# Redesigning a minibinder for PTS sugar transporter subunit IIA

The starting design is a 77-residue minibinder that lays its fourth helix against PTS sugar transporter subunit IIA from Bacillales.

Target sequence: MLPLSEEVIRLDADAESPIDAIRIAGNLLVQAGKVELAYVESMVQAFQELGAYFVIAPGIALPHSRPDETVKEVCLSLVRLNQPVVFGHPKNDPVQLVCAIAGVDKKAHIQMLRSLASILSDEAKLNEIMRATTADHVLSTMQHS

Starting design: MKEKIEKLLKKLAEMLETGDFTDDELAEAIEAFDAITGGDDAYDYLELLNSEKFSEYVAEQIILAMYIALKKKLRRN

Backbone model:
């Protein structure tokens, strides 16, 4: 089960840039007490240094950074952008769904990616997430088997 | 072609399950992916392997991206 809750879901965000989008998604985790602000800045720095490698499917970005002391617990956020944002991926742009990911260690991080792989490869579930008007709809879609 | 996709998907799933793979194993998977896709994906994953900031967490995202792309390339389930 993914560690999602209503407090880390936002379906109506406006981002002016990829960095803004990363910060919106990361700040939900900060506000929930799950990560420190320094973790969010590490995600921004990874984007600046490596580019859009974390835009892993059409319209979907999974910004992240190394697990370290700035991550308090395994967590992820889910942000849907009102207007898609170009991150610089040659095939998967523009991005509309941004899920910031934080693991407390390597094992927790990879387990979360495995869970997301199932959801992100399911076109019907993605369509439901993109149409959802409530956080509860998103939660039921992502937690439903 | 379908057998090649299924073989690579199985390998990628194992890499995601264990998180235990070498840079050589990842490079081989990227090469197989490029051969299957005909270079249709313009993102250069091999270039990322040579980046100063490359790490296992970047590698896992590459594996996930390839996995999703190959699942999509197989017929809709």
């Amino acid at each position: 089960m993914l560690p999602l809750s209503e407090e880390v879901i936002r379906l109506d965000a406006d981002a002016e840039s990829p960095i803004d989008a990363i910060r919106i998604a990361g700040n939900l985790l900060v506000q929930a007490g799950k990560v420190e602000l320094a973790y969010v800045e590490s995600m921004v720095q990874a984007f600046q240094e490596l580019g859009a490698y974390f835009v892993i499917a059409p319209g979907i970005a999974l910004p992240h950074s190394r697990p370290d002391e700035t991550v308090k617990e395994v967590c992820l956020s889910l942000v849907r952008l009102n207007q898609p944002v170009v991150f610089g991926h040659p095939k998967n742009d523009p991005v509309q769904l941004v899920c910031a990911i934080a693991g407390v260690d390597k094992k927790a991080h990879i387990q979360m990616l495995r869970s997301l792989a199932s959801i992100l490869s399911d076109e019907a579930k993605l369509n439901e997430i993109m149409r959802a008007t409530t956080a509860d709809h998103v939660l039921s879609t992502m937690q439903h088997s | 072609m379908k057998e090649k996709i299924e073989k690579l998907l199985k390998k990628l799933a194992e890499m995601l399950e264990t998180g235990d793979f070498t840079d050589d194993e990842l490079a081989e998977a990227i090469e197989a992916f490029d051969a299957i896709t005909g270079g249709d994906d313009a993102y250069d994953y091999l270039e990322l392997l040579n980046s100063e900031k490359f790490s296992e967490y970047v590698a896992e995202q590459i594996i996930l991206a390839m996995y999703i792309a190959l699942k999509k390339k197989l017929r809709r389930n």

Target residues are labelled as such, and all others belong to the binder. Along helix 4, Y57 rests against target R66 and P67, Q61 hydrogen-bonds to target H64, and L64, A65 and I68 meet the nonpolar target residues A117, I56 and L120. From a loop, Y43 reaches target Y53, H89 and P90.

Nothing here is measured; every structure and outcome is predicted. Each design is made from, and compared with, the best so far, called the parent sequence.

## 1. D41Y, I68L, K72R

Should we expect D41Y, I68L and K72R to leave binding intact, or alter it? They improve predicted binding greatly.

In the loop, Y41 keeps aspartate's contact with target K91, adds target H89 and hydrogen-bonds to target N92. On helix 4, L68 touches target S121 as well as L120, and R72 settles against target P58, which lysine only grazes. The broader contact may explain the gain, though no change is tested alone. All three carry forward into the new parent sequence.

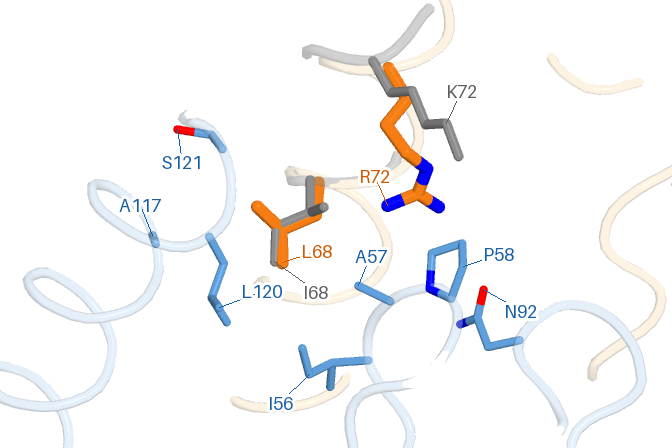
I68L and K72R, with old side chains in gray, new ones in orange and target residues, including P58, L120 and S121, in blue. The close-ups each come from a single predicted structure, whose polar contacts are dashed; only those that persist from model to model count as bonds in the text.

## 2. Y41F, Y43R, K53E

If the Y41F, Y43R, K53E variant were made, would it lose grip on the target? No, its predicted grip stays about the same.

Loop positions 41 and 43 both lose steady contact. E53, however, keeps lysine's contacts with target E49 and L50 and adds a salt bridge to target R66, which may offset the loss. The parent sequence stays.

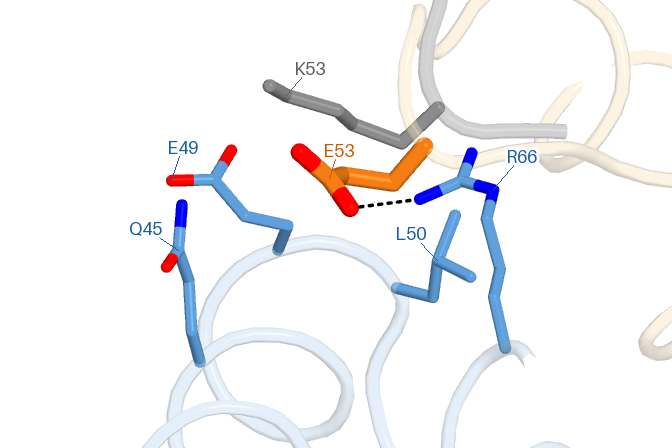
K53E beside target E49, L50 and R66.

## 3. Y43M, R72M, R75E

Do Y43M, R72M and R75E hurt or help binding? They are predicted to hurt.

Lacking tyrosine's hydroxyl, M43 gives up the hydrogen bonds to the backbone of target L50, A52 and Y53. M72 still touches target P58, but reversing the charge at position 75, late in helix 4, removes a salt bridge to target E123. Either polar loss could contribute.

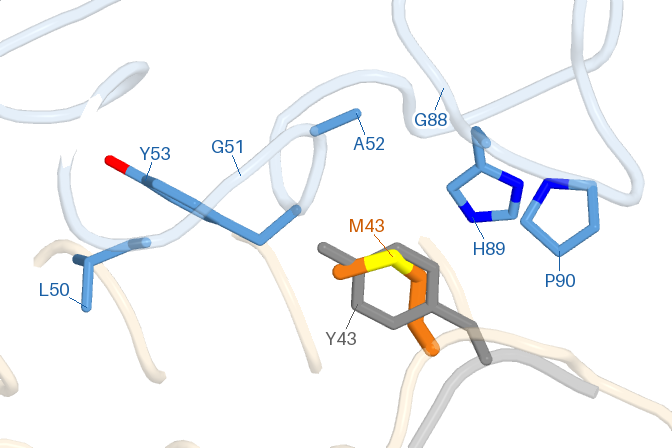
Y43M among target A52, Y53, H89 and P90.

## 4. E17D, Y41F, L64M

Would E17D, Y41F and L64M leave binding intact, or shift it? They shift predicted binding sharply for the worse.

D17 in helix 1 forms a salt bridge with target R114, while F41 loses target K91 and N92. L64 sits against target I56 and A117, whereas M64 trades the former for target L62, L113 and L116. The contacts do not readily explain the drop, though design 2 tolerates Y41F, which casts suspicion on the other changes.

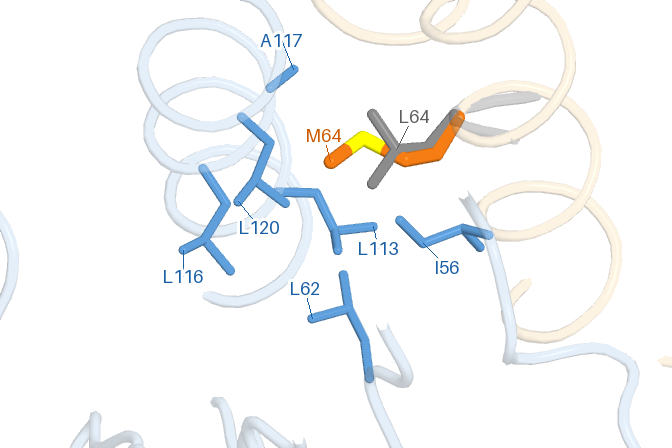
L64M with target I56, L62, L113, L116 and A117.

## 5. Y45L, Q61L, R72Y

Would a variant with Y45L, Q61L and R72Y lose its grip? Yes, its modelled grip loosens greatly.

L45 in helix 3 drops tyrosine's hydrogen bond to target H89. L61 fills glutamine's site but cannot make its bonds to target H64 and the target L62 backbone. Y72 keeps target P58 and bonds to the target L120 backbone, apparently without making up the difference.

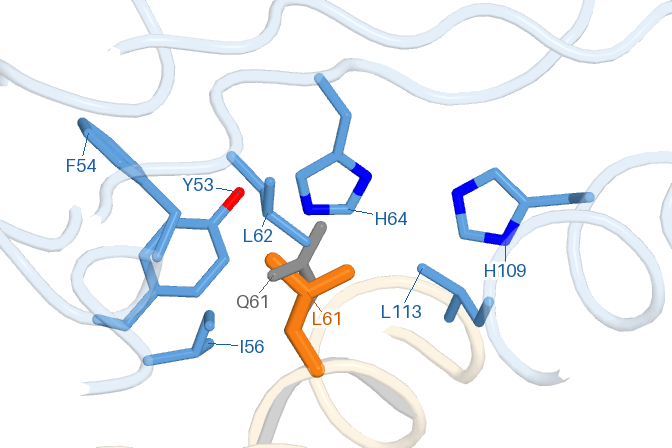
Q61L among target Y53, F54, L62 and H64.

## 6. L64D, A65F, R75N

Can you say whether L64D, A65F and R75N hurt or help? They hurt predicted binding badly.

The binder cannot be placed reliably, so its new contacts are unknown. In the parent sequence, L64 and A65 both lie against target I56. Burying a charged aspartate there is probably costly, and N75 lacks the charge that pairs with target E123. The effect of F65 cannot be separated out.

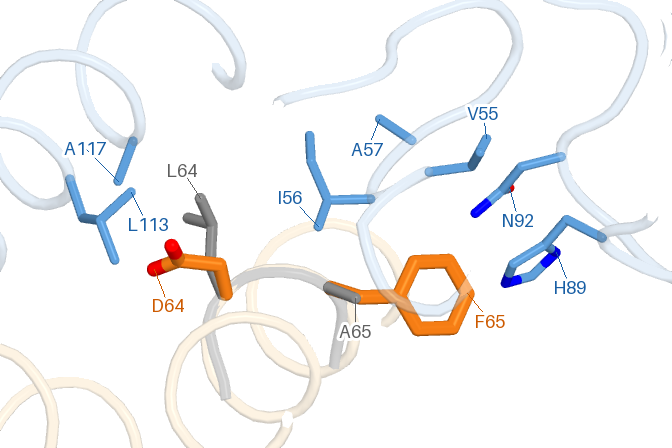
L64D and A65F laid onto the parent sequence's pose, near target I56, H89 and A117.

## 7. G19A, Y43R, L68N

Should binding come through G19A, Y43R and L68N unaltered? No, it is predicted to become far worse.

No dependable arrangement emerges. In the parent sequence, the G19 loop backbone bonds to target K106, and L68 covers target L120. A methyl group may strain that loop, and polar asparagine seems a poor partner for leucine. Y43R is tolerated in design 2, though in different company.

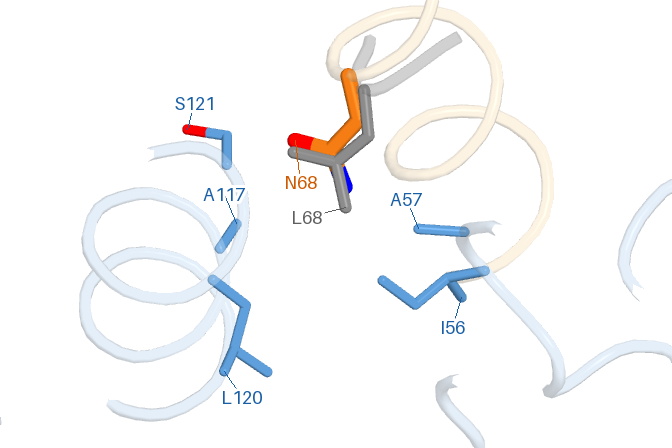
L68N near target I56, L120 and S121.

## 8. L16E, E60K, L64I

If the binder carried L16E, E60K and L64I, would its hold slip? Yes, its computed hold weakens greatly.

Its position on the target is uncertain. L16E puts a charge on a helix 1 residue that only brushes target I110 and R114, E60K reverses a charge beside target I110, and L64I moves a branch nearer the backbone. Any of these might disturb the fold or the fit.

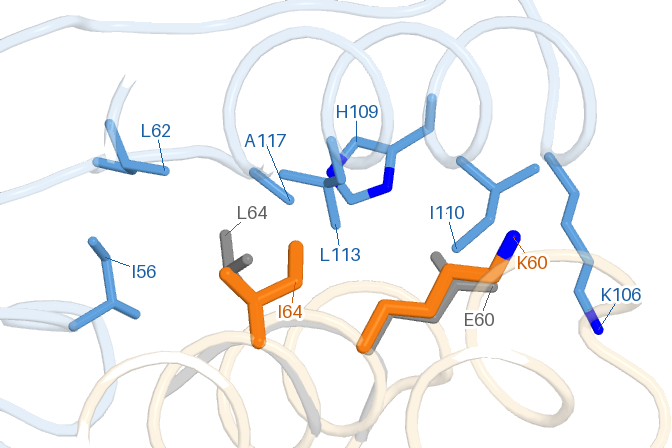
L64I and E60K laid onto the parent sequence's pose, near target I56, K106, I110 and A117.

## 9. D40N, E60Q, R72K

Do D40N, E60Q and R72K help binding or hurt it? They are predicted to hurt it severely.

N40 loses a faint loop contact with target K91, while Q60 stays on target I110 and adds a hydrogen bond to target H109. K72 only skims target P58, undoing part of design 1. That may matter, but these modest shifts do not fully explain so large a fall.

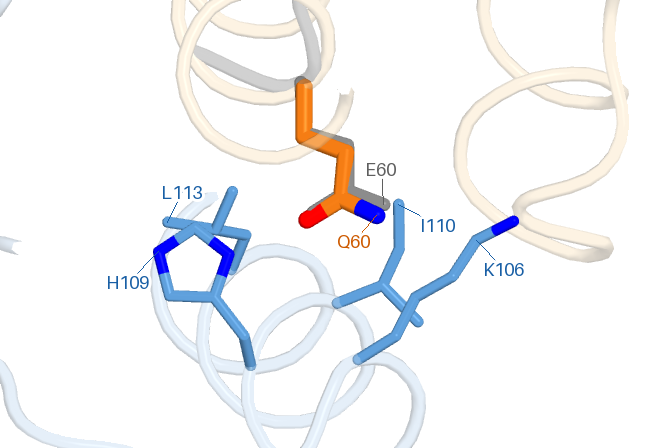
E60Q beside target K106, H109 and I110.

## 10. E56R, A65N, R72K

Should we expect E56R, A65N and R72K to preserve binding, or alter it? They make predicted binding much worse.

With no trustworthy placement, only the parent sequence offers clues. R56 would set a positive charge beside target K106, N65 would press a polar amide against target I56, and K72 may again pull back from target P58.

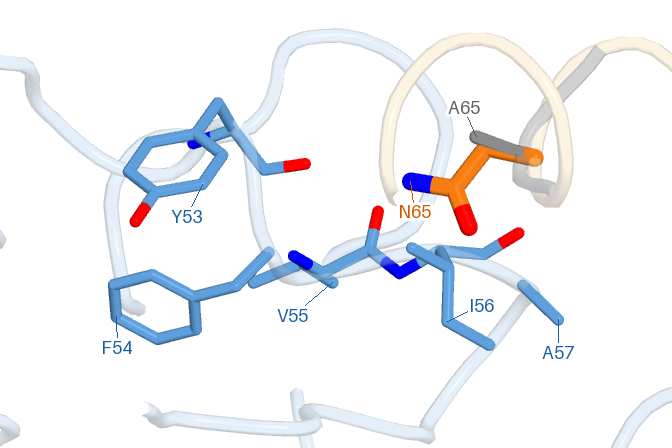
A65N laid onto the parent sequence's pose, near target V55, I56 and A57.

## 11. L16I, Y57V, R75T

Would the L16I, Y57V, R75T variant lose grip? Yes, its grip is expected to loosen.

The smaller V57 keeps target R66, P67 and H109 and touches target H64, but no longer reaches target K106. T75 gives up arginine's links to target S121 and E123. These losses plausibly outweigh the closer contact of I16 with target R114.

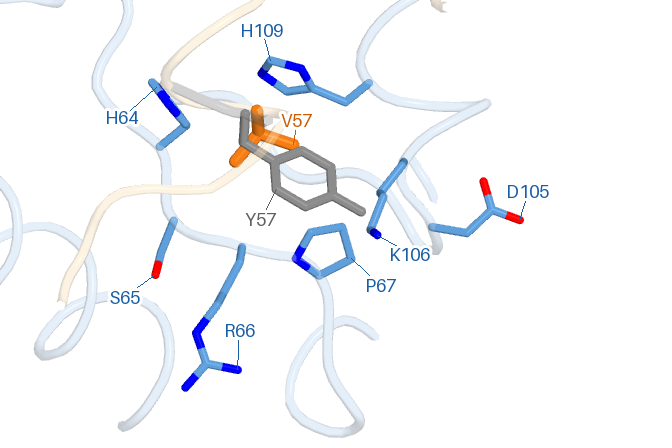
Y57V among target H64, R66, P67, K106 and H109.

## 12. K53H, Y67W, L68F

Would you say K53H, Y67W and L68F hurt or help? They hurt predicted binding.

H53 adds a hydrogen bond to target E49. On helix 4, W67 touches target S121 instead of A117, and F68 extends to target I56, A57 and A117. Elsewhere, Y41 and R75 lose hydrogen bonds and L48 leaves target Y53, so the larger rings may nudge the binder out of position.

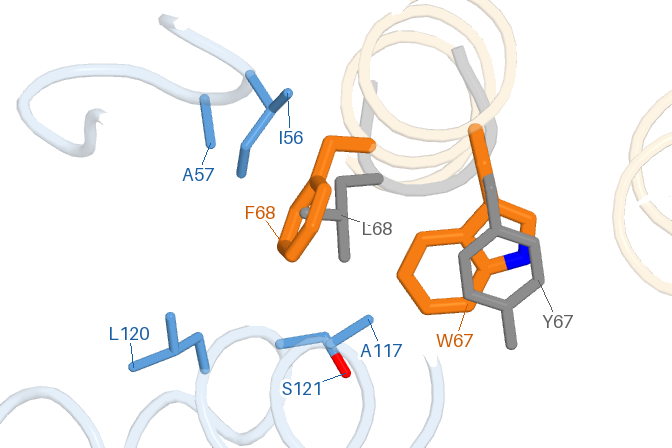
L68F and Y67W with target I56, A117, L120 and S121.

## 13. Y41D, A42S, E60A

Will Y41D, A42S and E60A leave binding intact? Yes, predicted binding is about the same.

D41 and S42 now merely brush the target loop at P90, and A60 largely withdraws from target I110. Y57, meanwhile, gains contact with target D105 and the target K106 backbone. The replaced side chains seem dispensable in this combination, and the parent sequence stays.

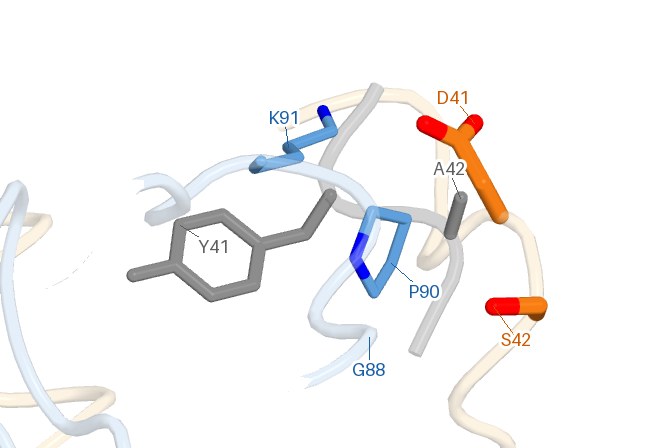
Y41D and A42S near target G88, P90 and K91, with the old binder laid onto the new pose.

## 14. V58S, E60G, Q61V

If V58S, E60G and Q61V were introduced, would the grip weaken? No, the modelled grip holds about level.

On helix 4, S58 stays against target Y53 and adds a hydrogen bond to it, while G60 hardly reaches the target. V61 sacrifices glutamine's hydrogen bonds but nestles against target F54, H64 and L113, suggesting that compact nonpolar contact can stand in for them. These changes are not carried forward.

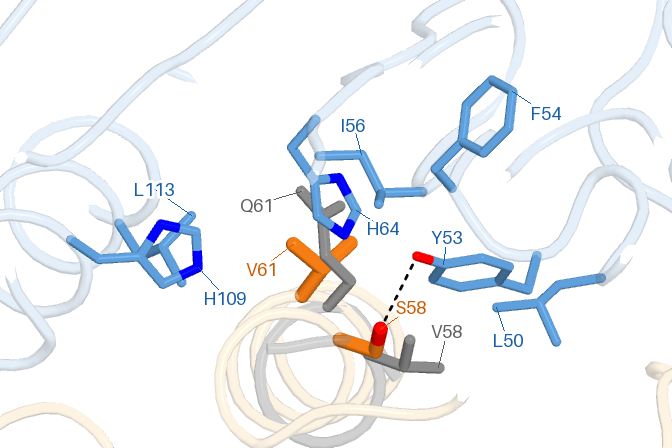
Q61V and V58S among target Y53, F54, H64 and L113.

## 15. L16V, Y43L, Q61I

Is binding hurt or helped by L16V, Y43L and Q61I? Hurt, according to the prediction.

V16 stays as peripheral as leucine. L43 keeps target H89 and P90 but loses tyrosine's bonds to the backbone of target L50, A52 and Y53. I61 exchanges hydrogen bonds for nonpolar contact much as valine does, so the cost may lie in its extra bulk or at position 43.

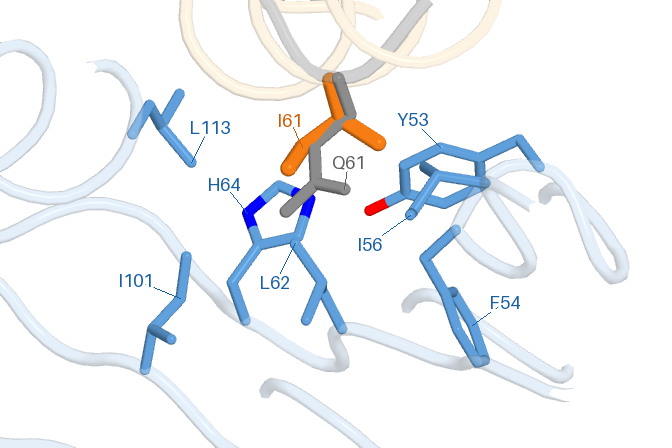
Q61I among target Y53, F54, L62, H64 and L113.

## 16. S51H, Q61V, A65F

Should we expect S51H, Q61V and A65F to leave binding as it is, or alter it? They alter predicted binding for the better.

Where serine only grazes target L50, loop residue H51 lies against target E49 and L50 and bonds to the former's backbone. V61 loses glutamine's hydrogen bonds but fits against target Y53, F54, H64 and L113. F65 keeps alanine's contact with target I56 and extends to target H89. The added coverage may account for the gain, and all three changes enter the parent sequence.

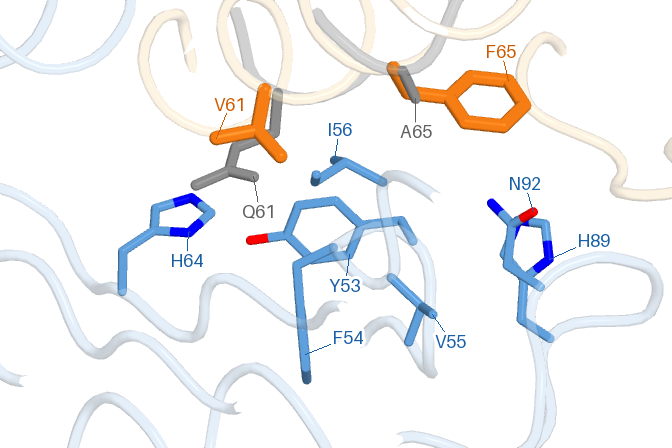
Q61V and A65F with target Y53, F54, I56, H64 and H89.

## 17. Y43H, Y57E, L68I

Would the binder lose grip with Y43H, Y57E and L68I? Yes, its predicted grip loosens greatly.

H43 holds none of tyrosine's contacts steadily. E57 lies against target H64 and R66 but loses target P67, K106 and H109, and I68 keeps target L120 while losing S121. Contact thins at three separate sites, and each may share in the decline.

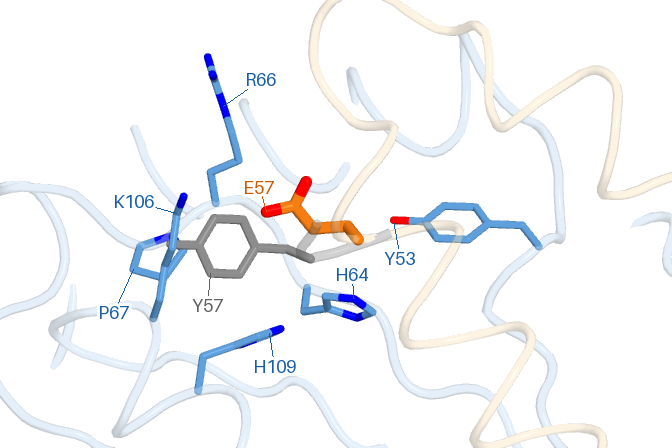
Y57E among target H64, R66, P67, K106 and H109.

## What the target wants from a binder

The best overall is design 16, which carries D41Y, S51H, Q61V, A65F, I68L and K72R. Its interface is confidently modelled, and it is predicted to bind far better than the starting design.

Final sequence: MKEKIEKLLKKLAEMLETGDFTDDELAEAIEAFDAITGGDYAYDYLELLNHEKFSEYVAEVIILFMYLALKRKLRRN

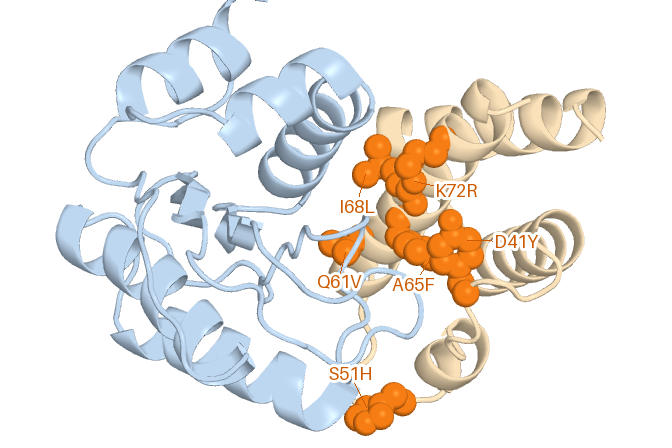
The whole final complex, with the target in pale blue, the binder in pale orange and side chains that differ from the start as orange spheres.

Because changes always come in groups, each preference is an inference. The predictions favor a nonpolar face on helix 4, with V61, L64, F65 and L68 covering target F54, I56, L113, A117 and L120. Shape seems to matter too, since every design replacing L64 or L68 fares worse, even with another hydrophobic residue. Position 61 accepts glutamine or valine, while leucine and isoleucine appear only in poorer designs.

Around that face, the predictions favor an aromatic Y57 across target R66, P67 and K106, and arginines at 72 and 75 for target P58 and E123. In the loops, they favor H51 beside target E49 and a tyrosine at 43 that can both pack and bond to the target backbone, although one design with K53E manages without it. Positions 41, 42, 58 and 60 tolerate smaller residues in some combinations.

The predictions argue against charged or polar residues at 64, 65 and 68, against extra bulk at 67 and 68 together, and against giving up Y57 or either arginine.